# Side-chain swaps in a minibinder against mycobacterial DoxX

The site on DoxX, a protein from Mycobacteriaceae, is a stretch of helices rich in aliphatic and aromatic side chains, interrupted by polar and charged groups. A binder has to cover the nonpolar surface closely while leaving those groups with either water or a partner. The starting design is a 64-residue minibinder that lays two helices across the site.

Target sequence: MKSKLKPSERWALFGGLALTVSGVAHLVCPPAFEPVNRLAFKDNIRAHVLINGSIEAALGLALLNSRTRRPALAATLAYLTYFNASLLHRQRALAN

Starting binder: NEEEKEIAKFILSFYLFLNYIVKKMIIYEFPDDGGNEELVEAAAALLELMMAVQEATEERVEQQ

The predicted pose of the binder on its target:
């Protein structure tokens, strides 16, 4: 309540909260995320959901902390690239 | 089933929106040219990757 948020802090709060909520959602309702993880991975879908959720939650919390935000931005890009590359690779392999 | 396909599409759209948010955070967190250019380019490459993913998954749905 006391702080007037600059645009940079508003984006950090929004992005960090969104990613944290996504990560927690994986952990509290894994079946909801299994279909999308099934697109990206062949085996151990539940394990991928839980691991990815833990990663997303940790990254979201790190984005909310100004001391860790910079490395967390790089890590978030790396994580999203990894997941989407795995997904595209699997979808292209299935099409071929 | 159809509900699972809709949930997967929603989650993929959420990641697309999240990448946009991350790009904005990079710009504001690194206002100088001290390394943010590489991260912004990575976010742009990720956007292209995400668009390719959307096309691949939508093609399967439309072919049903």
């Amino acid at each position: 309540m006391k702080s007037k948020l600059k645009p940079s802090e508003r984006w950090a709060l929004f992005g960090g909260l969104a990613l944290t909520v996504s990560g927690v959602a994986h952990l509290v309702c894994p079946p909801a995320f299994e279909p999308v993880n099934r697109l990206a991975f062949k085996d151990n879908i539940r394990a991928h959901v839980l691991i990815n959720g833990s990663i997303e939650a940790a990254l979201g919390l790190a984005l909310l902390n100004s001391r860790t935000r910079r490395p967390a931005l790089a890590a978030t890009l790396a994580y999203l690239t990894y997941f989407n590359a795995s997904l595209l690779h699997r979808q292209r392999a299935l099409a071929n | 089933n159809e509900e699972e396909k809709e949930i997967a599409k929603f989650i993929l759209s959420f990641y697309l929106f999240l990448n946009y948010i991350v790009k904005k955070m990079i710009i504001y967190e690194f206002p100088d040219d001290g390394g943010n250019e590489e991260l912004v380019e990575a976010a742009a490459a990720l956007l292209e990757l995400m668009m390719a993913v959307q096309e691949a998954t939508e093609e399967r749905v439309e072919q049903q």

All structures and binding effects described here are computed, and none is measured in the laboratory. Each mutant is built on and compared with the current lead, initially the starting design. Swaps always refer to binder residues.

## I11P and L46R

Computed binding goes down sharply with I11P and L46R together. P11 keeps the isoleucine's contacts with target F33 and V36, but proline lacks the amide hydrogen that a helix relies on. L46 rests against target L80 and T81, whereas R46 only grazes L77 and T81. Helix strain, a charge near nonpolar surface, or both could be responsible.

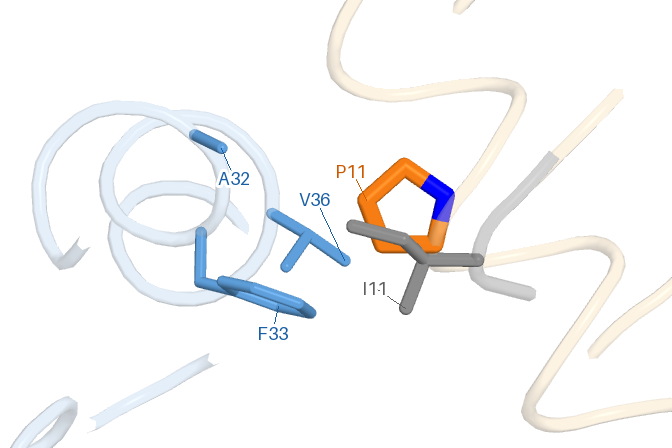
I11P beside target A32, F33 and V36, with the old side chain gray, the new one orange and target residues blue. These views use one predicted model apiece and draw its polar contacts as dashes; the discussion ignores those that don't recur across predictions.

## Y15V

Y15V sends computed binding far down. The tyrosine hydrogen-bonds to target E56 and lies against L80 and F83, while valine just brushes target N84. A short side chain without a hydroxyl apparently replaces neither the ring's reach nor its polar link.

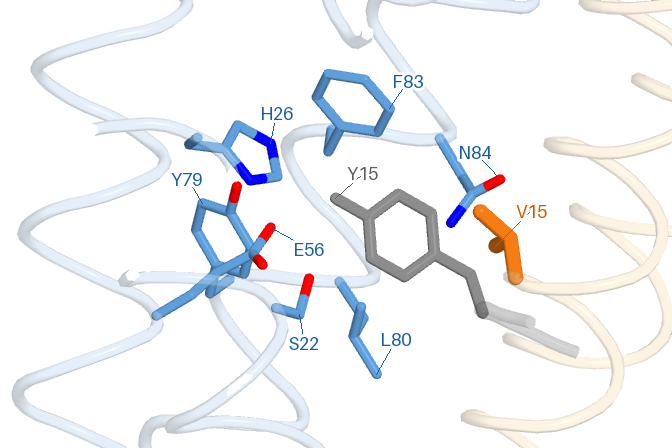
Y15V among target residues including H26, E56, L80 and F83.

## K24Q

With K24Q, computed binding is essentially unchanged, and the swap is not kept. Lysine and glutamine both lean on target W11, which suggests that this contact does not require a positive charge.

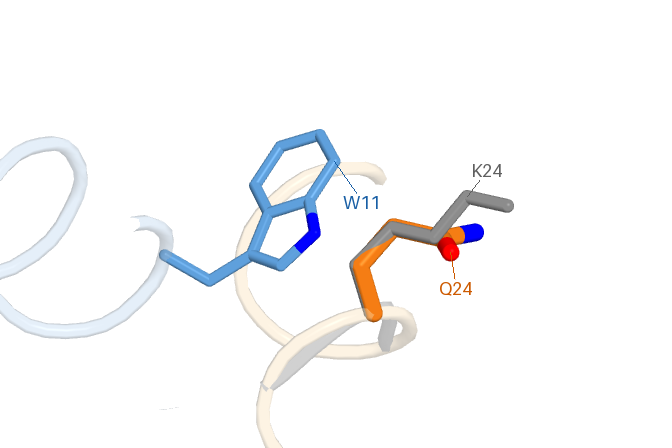
K24Q next to target W11.

## A43Y

A43Y leaves computed binding about level, so alanine stays. Both side chains make only glancing contact with target L77. The much larger ring seems to be accommodated without adding useful interface.

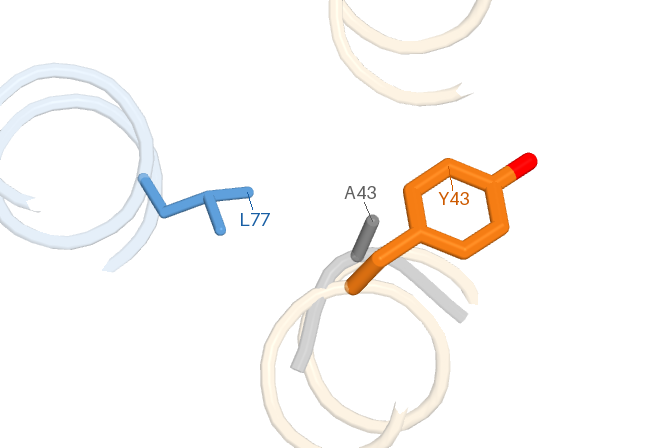
A43Y near target L77.

## E29A and A43I

Combining E29A with A43I drives computed binding steeply down, and the mutant cannot be placed reliably on the target. In the current lead, E29 forms salt bridges with target R69 and R70, which alanine cannot make, while A43 is peripheral. The lost charge pairing is a plausible cause, but neither swap is tested alone.

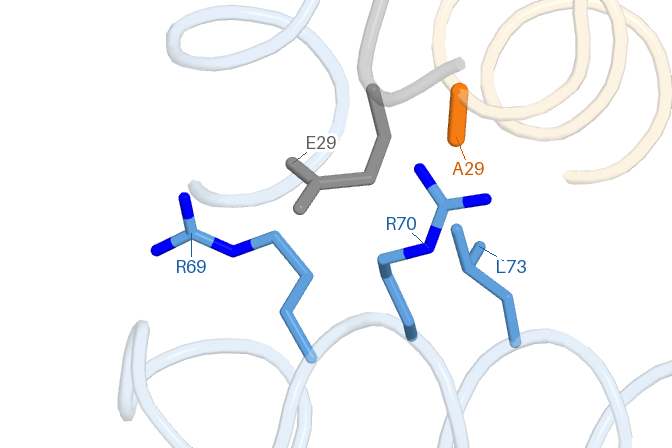
E29A with target R69, R70 and L73.

## T57V

Computed binding goes up with T57V, and this mutant becomes the current lead. Threonine scarcely reaches target L39 and L87, whereas valine settles against L39. Binder A8 also gains contact with target P35. Exchanging a hydroxyl for a methyl preserves the branched shape and probably suits the neighboring leucines better.

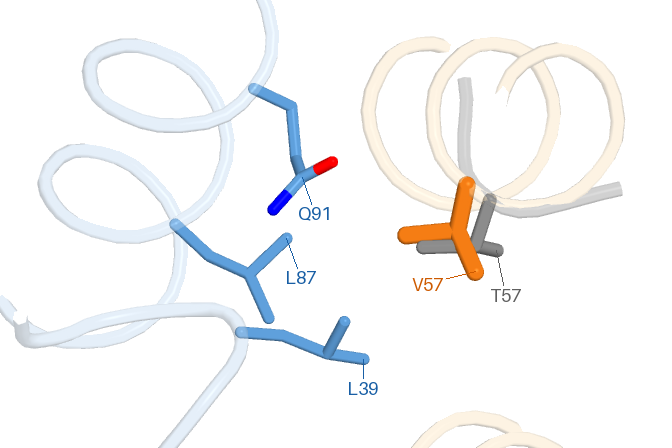
T57V beside target L39, L87 and Q91.

## K24Q on the T57V background

On this background, K24Q makes no appreciable difference to computed binding and is again left out. Contact with target W11 persists with either side chain.

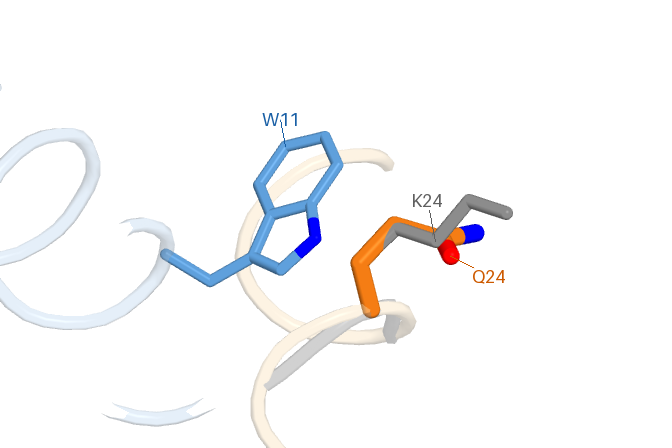
K24Q alongside target W11.

## I21R and I26M

The mutant carrying I21R and I26M shows a large fall in computed binding, with no dependable bound arrangement. Beforehand, I21 sits against target W11 and I26 against target L73. Arginine brings charge to a nonpolar patch, and methionine is more flexible than isoleucine. Either change could contribute.

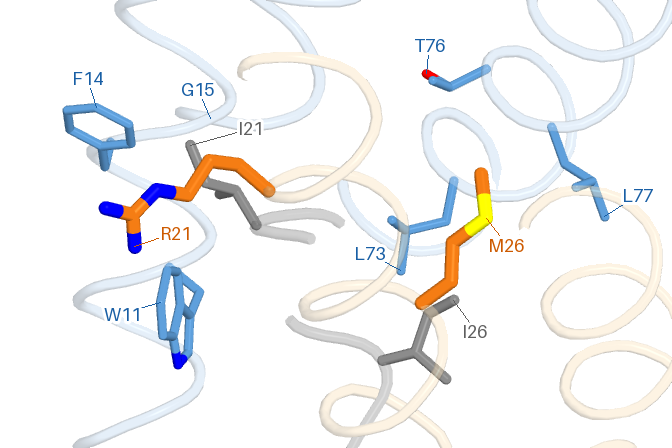
I21R and I26M with target residues including W11, F14, L73 and L77.

## E29V and V53M

Computed binding holds steady under E29V with V53M, and neither is adopted. V29 gives up the salt bridges but retains the backbone hydrogen bond to target R70 and touches S8, R69 and L73. M53 keeps target N84 and L88 while losing L87. The salt bridges thus appear dispensable in this combination, so their loss alone may not explain the E29A and A43I result.

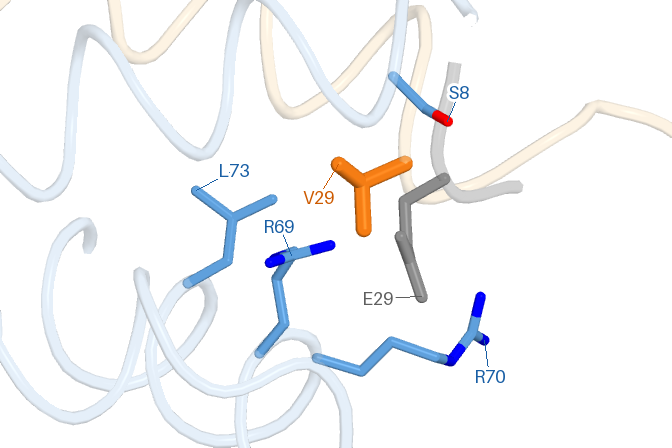
E29V among target S8, R69, R70 and L73.

## I26L

I26L takes computed binding down. Both isomers contact target L73, although elsewhere binder L18 loses target L19 and binder E29 gains contact with target R69. Moving the branch point may shift how the helix sits, but the local contacts do not explain the decline.

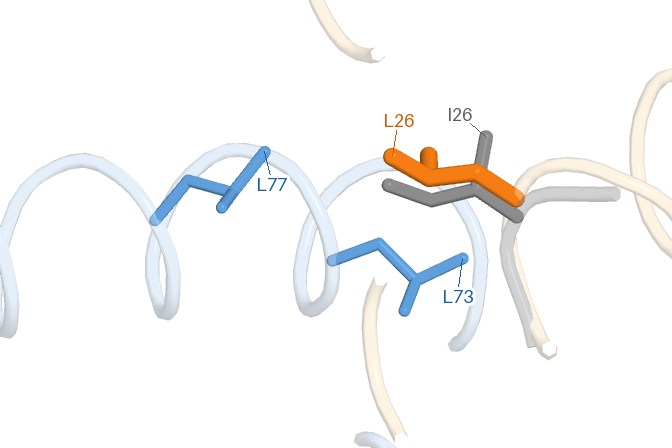
I26L near target L73 and L77.

## I21V

After I21V, computed binding stays about where it was, and the current lead keeps isoleucine. Valine maintains contact with target W11 and also meets target F14, so a smaller branched hydrocarbon seems sufficient here.

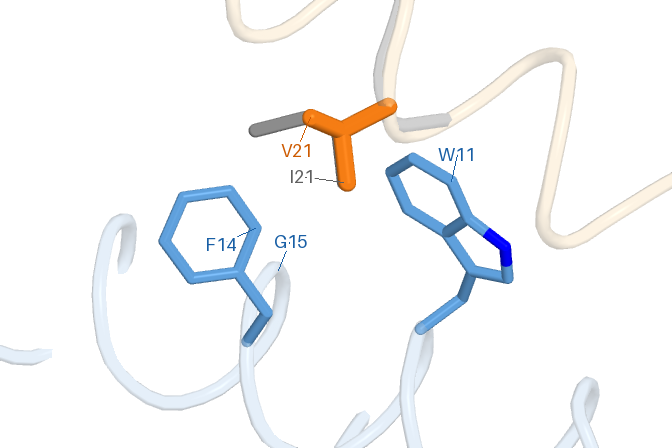
I21V beside target W11, F14 and G15.

## L46I

L46I moves computed binding up and joins T57V in the current lead. Leucine lies against target L80 and T81, yet isoleucine only skims L77 and T81. The benefit may be indirect: binder Y15 gains a hydrogen bond to target H26, binder Q54 gains one to target N84, and binder L47 meets target L77, though some other contacts lapse.

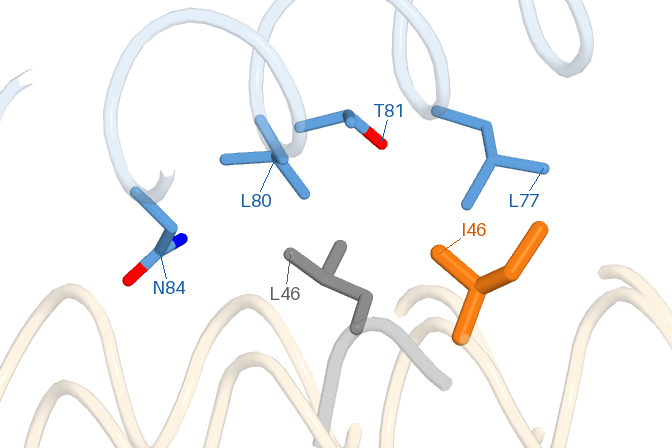
L46I with target L77, L80, T81 and N84.

## L12A

Computed binding goes far down with L12A, and the model finds no trustworthy placement for the binder. Leucine spans target V36 and L39. Alanine's methyl is presumably too short to fill that nonpolar space.

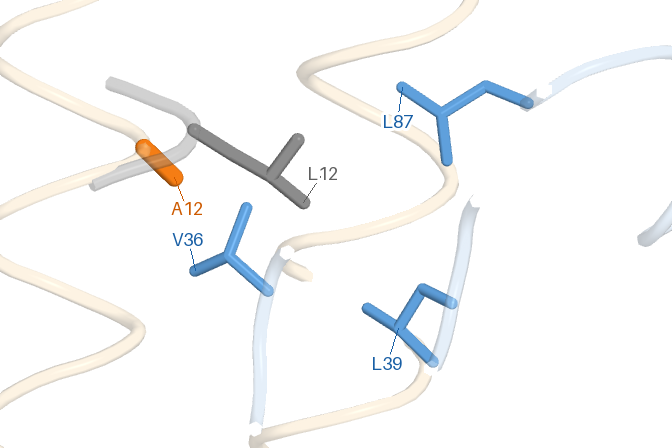
L12A near target V36, L39 and L87.

## N19T and K24Q

Together, N19T and K24Q bring computed binding up, and both are carried forward. Position 19 remains on the fringe of target L80, and Q24 still meets target W11. Elsewhere, binder I7 and L18 gain target P35 and A18, respectively, while binder V53 loses target L88. The neutrality of K24Q on earlier leads hints at a role for N19T, but that swap is never tested alone.

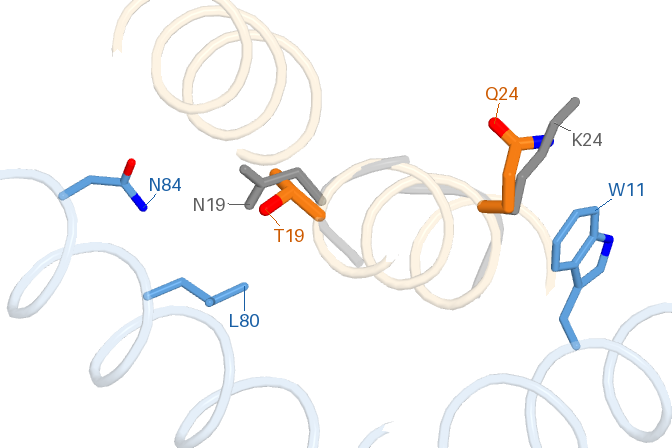
K24Q and N19T with target W11, L80 and N84.

## Y28E

With Y28E, computed binding goes down. Tyrosine covers target P7, S8 and W11, whereas glutamate no longer reaches P7. A carboxylate is probably a poorer partner than an aromatic face for the proline and tryptophan rings.

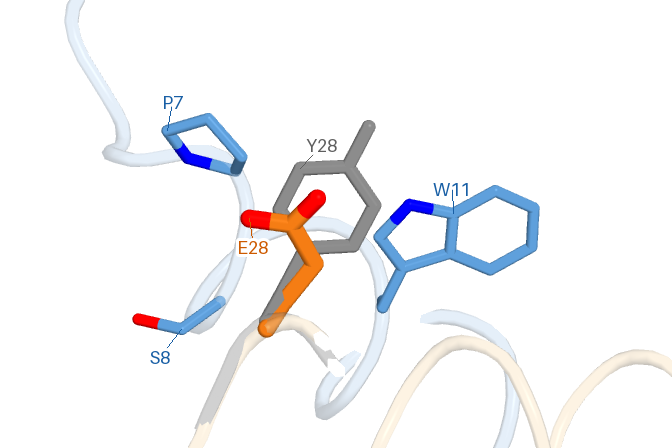
Y28E beside target P7, S8 and W11.

## V22I

V22I has little effect on computed binding and is not retained. Both residues contact target T76 and L80, so the extra carbon appears to fit without offering an advantage.

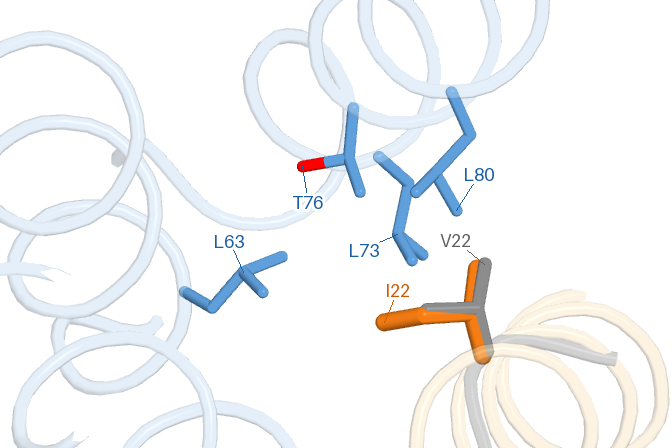
V22I among target L63, L73, T76 and L80.

## F17M

Computed binding is much the same with F17M, and the current lead stands. The binder's phenylalanine rests on target F14, while methionine finds no lasting contact. Either that ring pairing matters little, or new contacts compensate, such as binder Y20 with target W11.

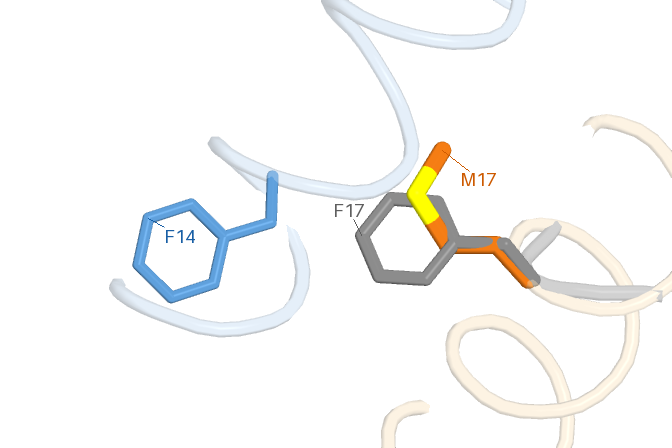
F17M next to target F14.

## M50N

M50N pulls computed binding down substantially. Methionine stretches across target L80, T81 and N84. Asparagine hydrogen-bonds to N84 but loses L80 and T81, and the new polar link apparently cannot repay the lost nonpolar coverage.

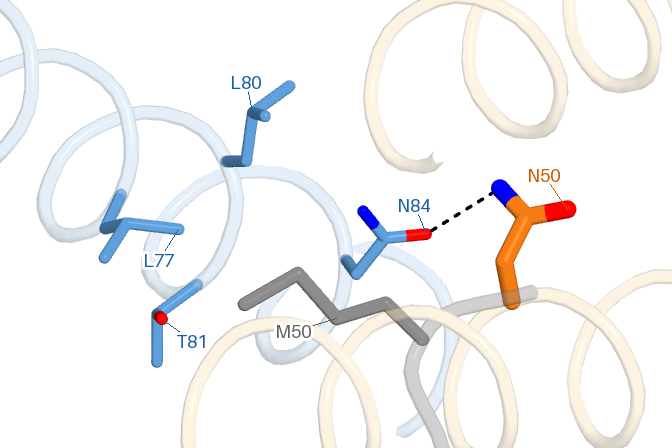
M50N with target L77, L80, T81 and N84.

## R60V

Computed binding drops steeply with R60V. Arginine donates a hydrogen bond to the backbone of target Q91, a residue that valine hardly reaches. The long polar side chain may secure this end of the second helix. Contacts also shift along the first helix, which suggests a wider change in seating.

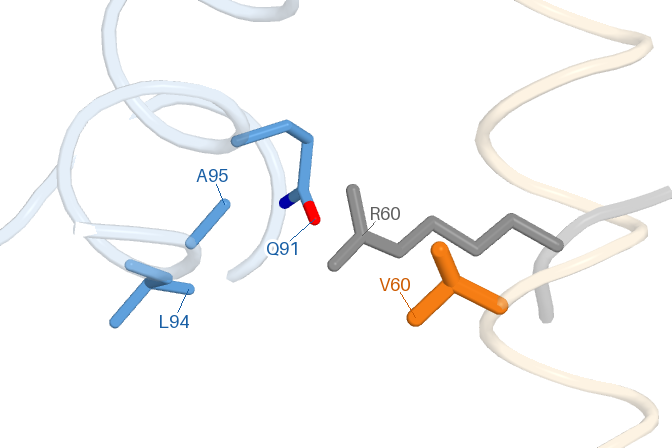
R60V near target Q91, L94 and A95.

## The design with N19T, K24Q, L46I and T57V

The best design overall carries N19T, K24Q, L46I and T57V. Its computed binding is far above that of the starting design, and its interface is predicted with confidence.

Final binder: NEEEKEIAKFILSFYLFLTYIVKQMIIYEFPDDGGNEELVEAAAAILELMMAVQEAVEERVEQQ

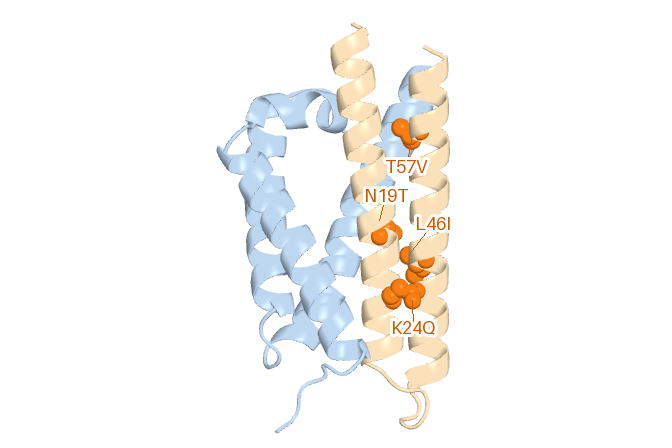
The final complex, with the target pale blue, the binder pale orange and side chains that differ from the start as orange spheres.

On the binder's first helix, the predictions favor a leucine-sized hydrophobe at position 12 against target V36 and L39, and a tyrosine at 15 that reaches target H26 and E56. Around target W11, they favor an aromatic ring at binder position 28 and accept isoleucine or valine at 21. Isoleucine is preferred to leucine at 26, beside target L73. Binder E29 pairs with target R70, although valine is tolerated there alongside V53M.

On the second helix, the predictions favor a long nonpolar side chain at 50 over target L80 and T81, and arginine at 60 to reach the backbone of target Q91. The gains come from conservative swaps: isoleucine at 46, valine at 57 and, back on the first helix, T19 together with Q24. Binder positions 17, 22 and 43 tolerate the alternatives tried.

The predictions argue against shortening the side chains at 12, 15, 50 or 60, and against trading broad nonpolar contact for a small polar group. Proline within the first helix and arginine facing nonpolar patches also look unfavorable, though that evidence comes only from paired swaps.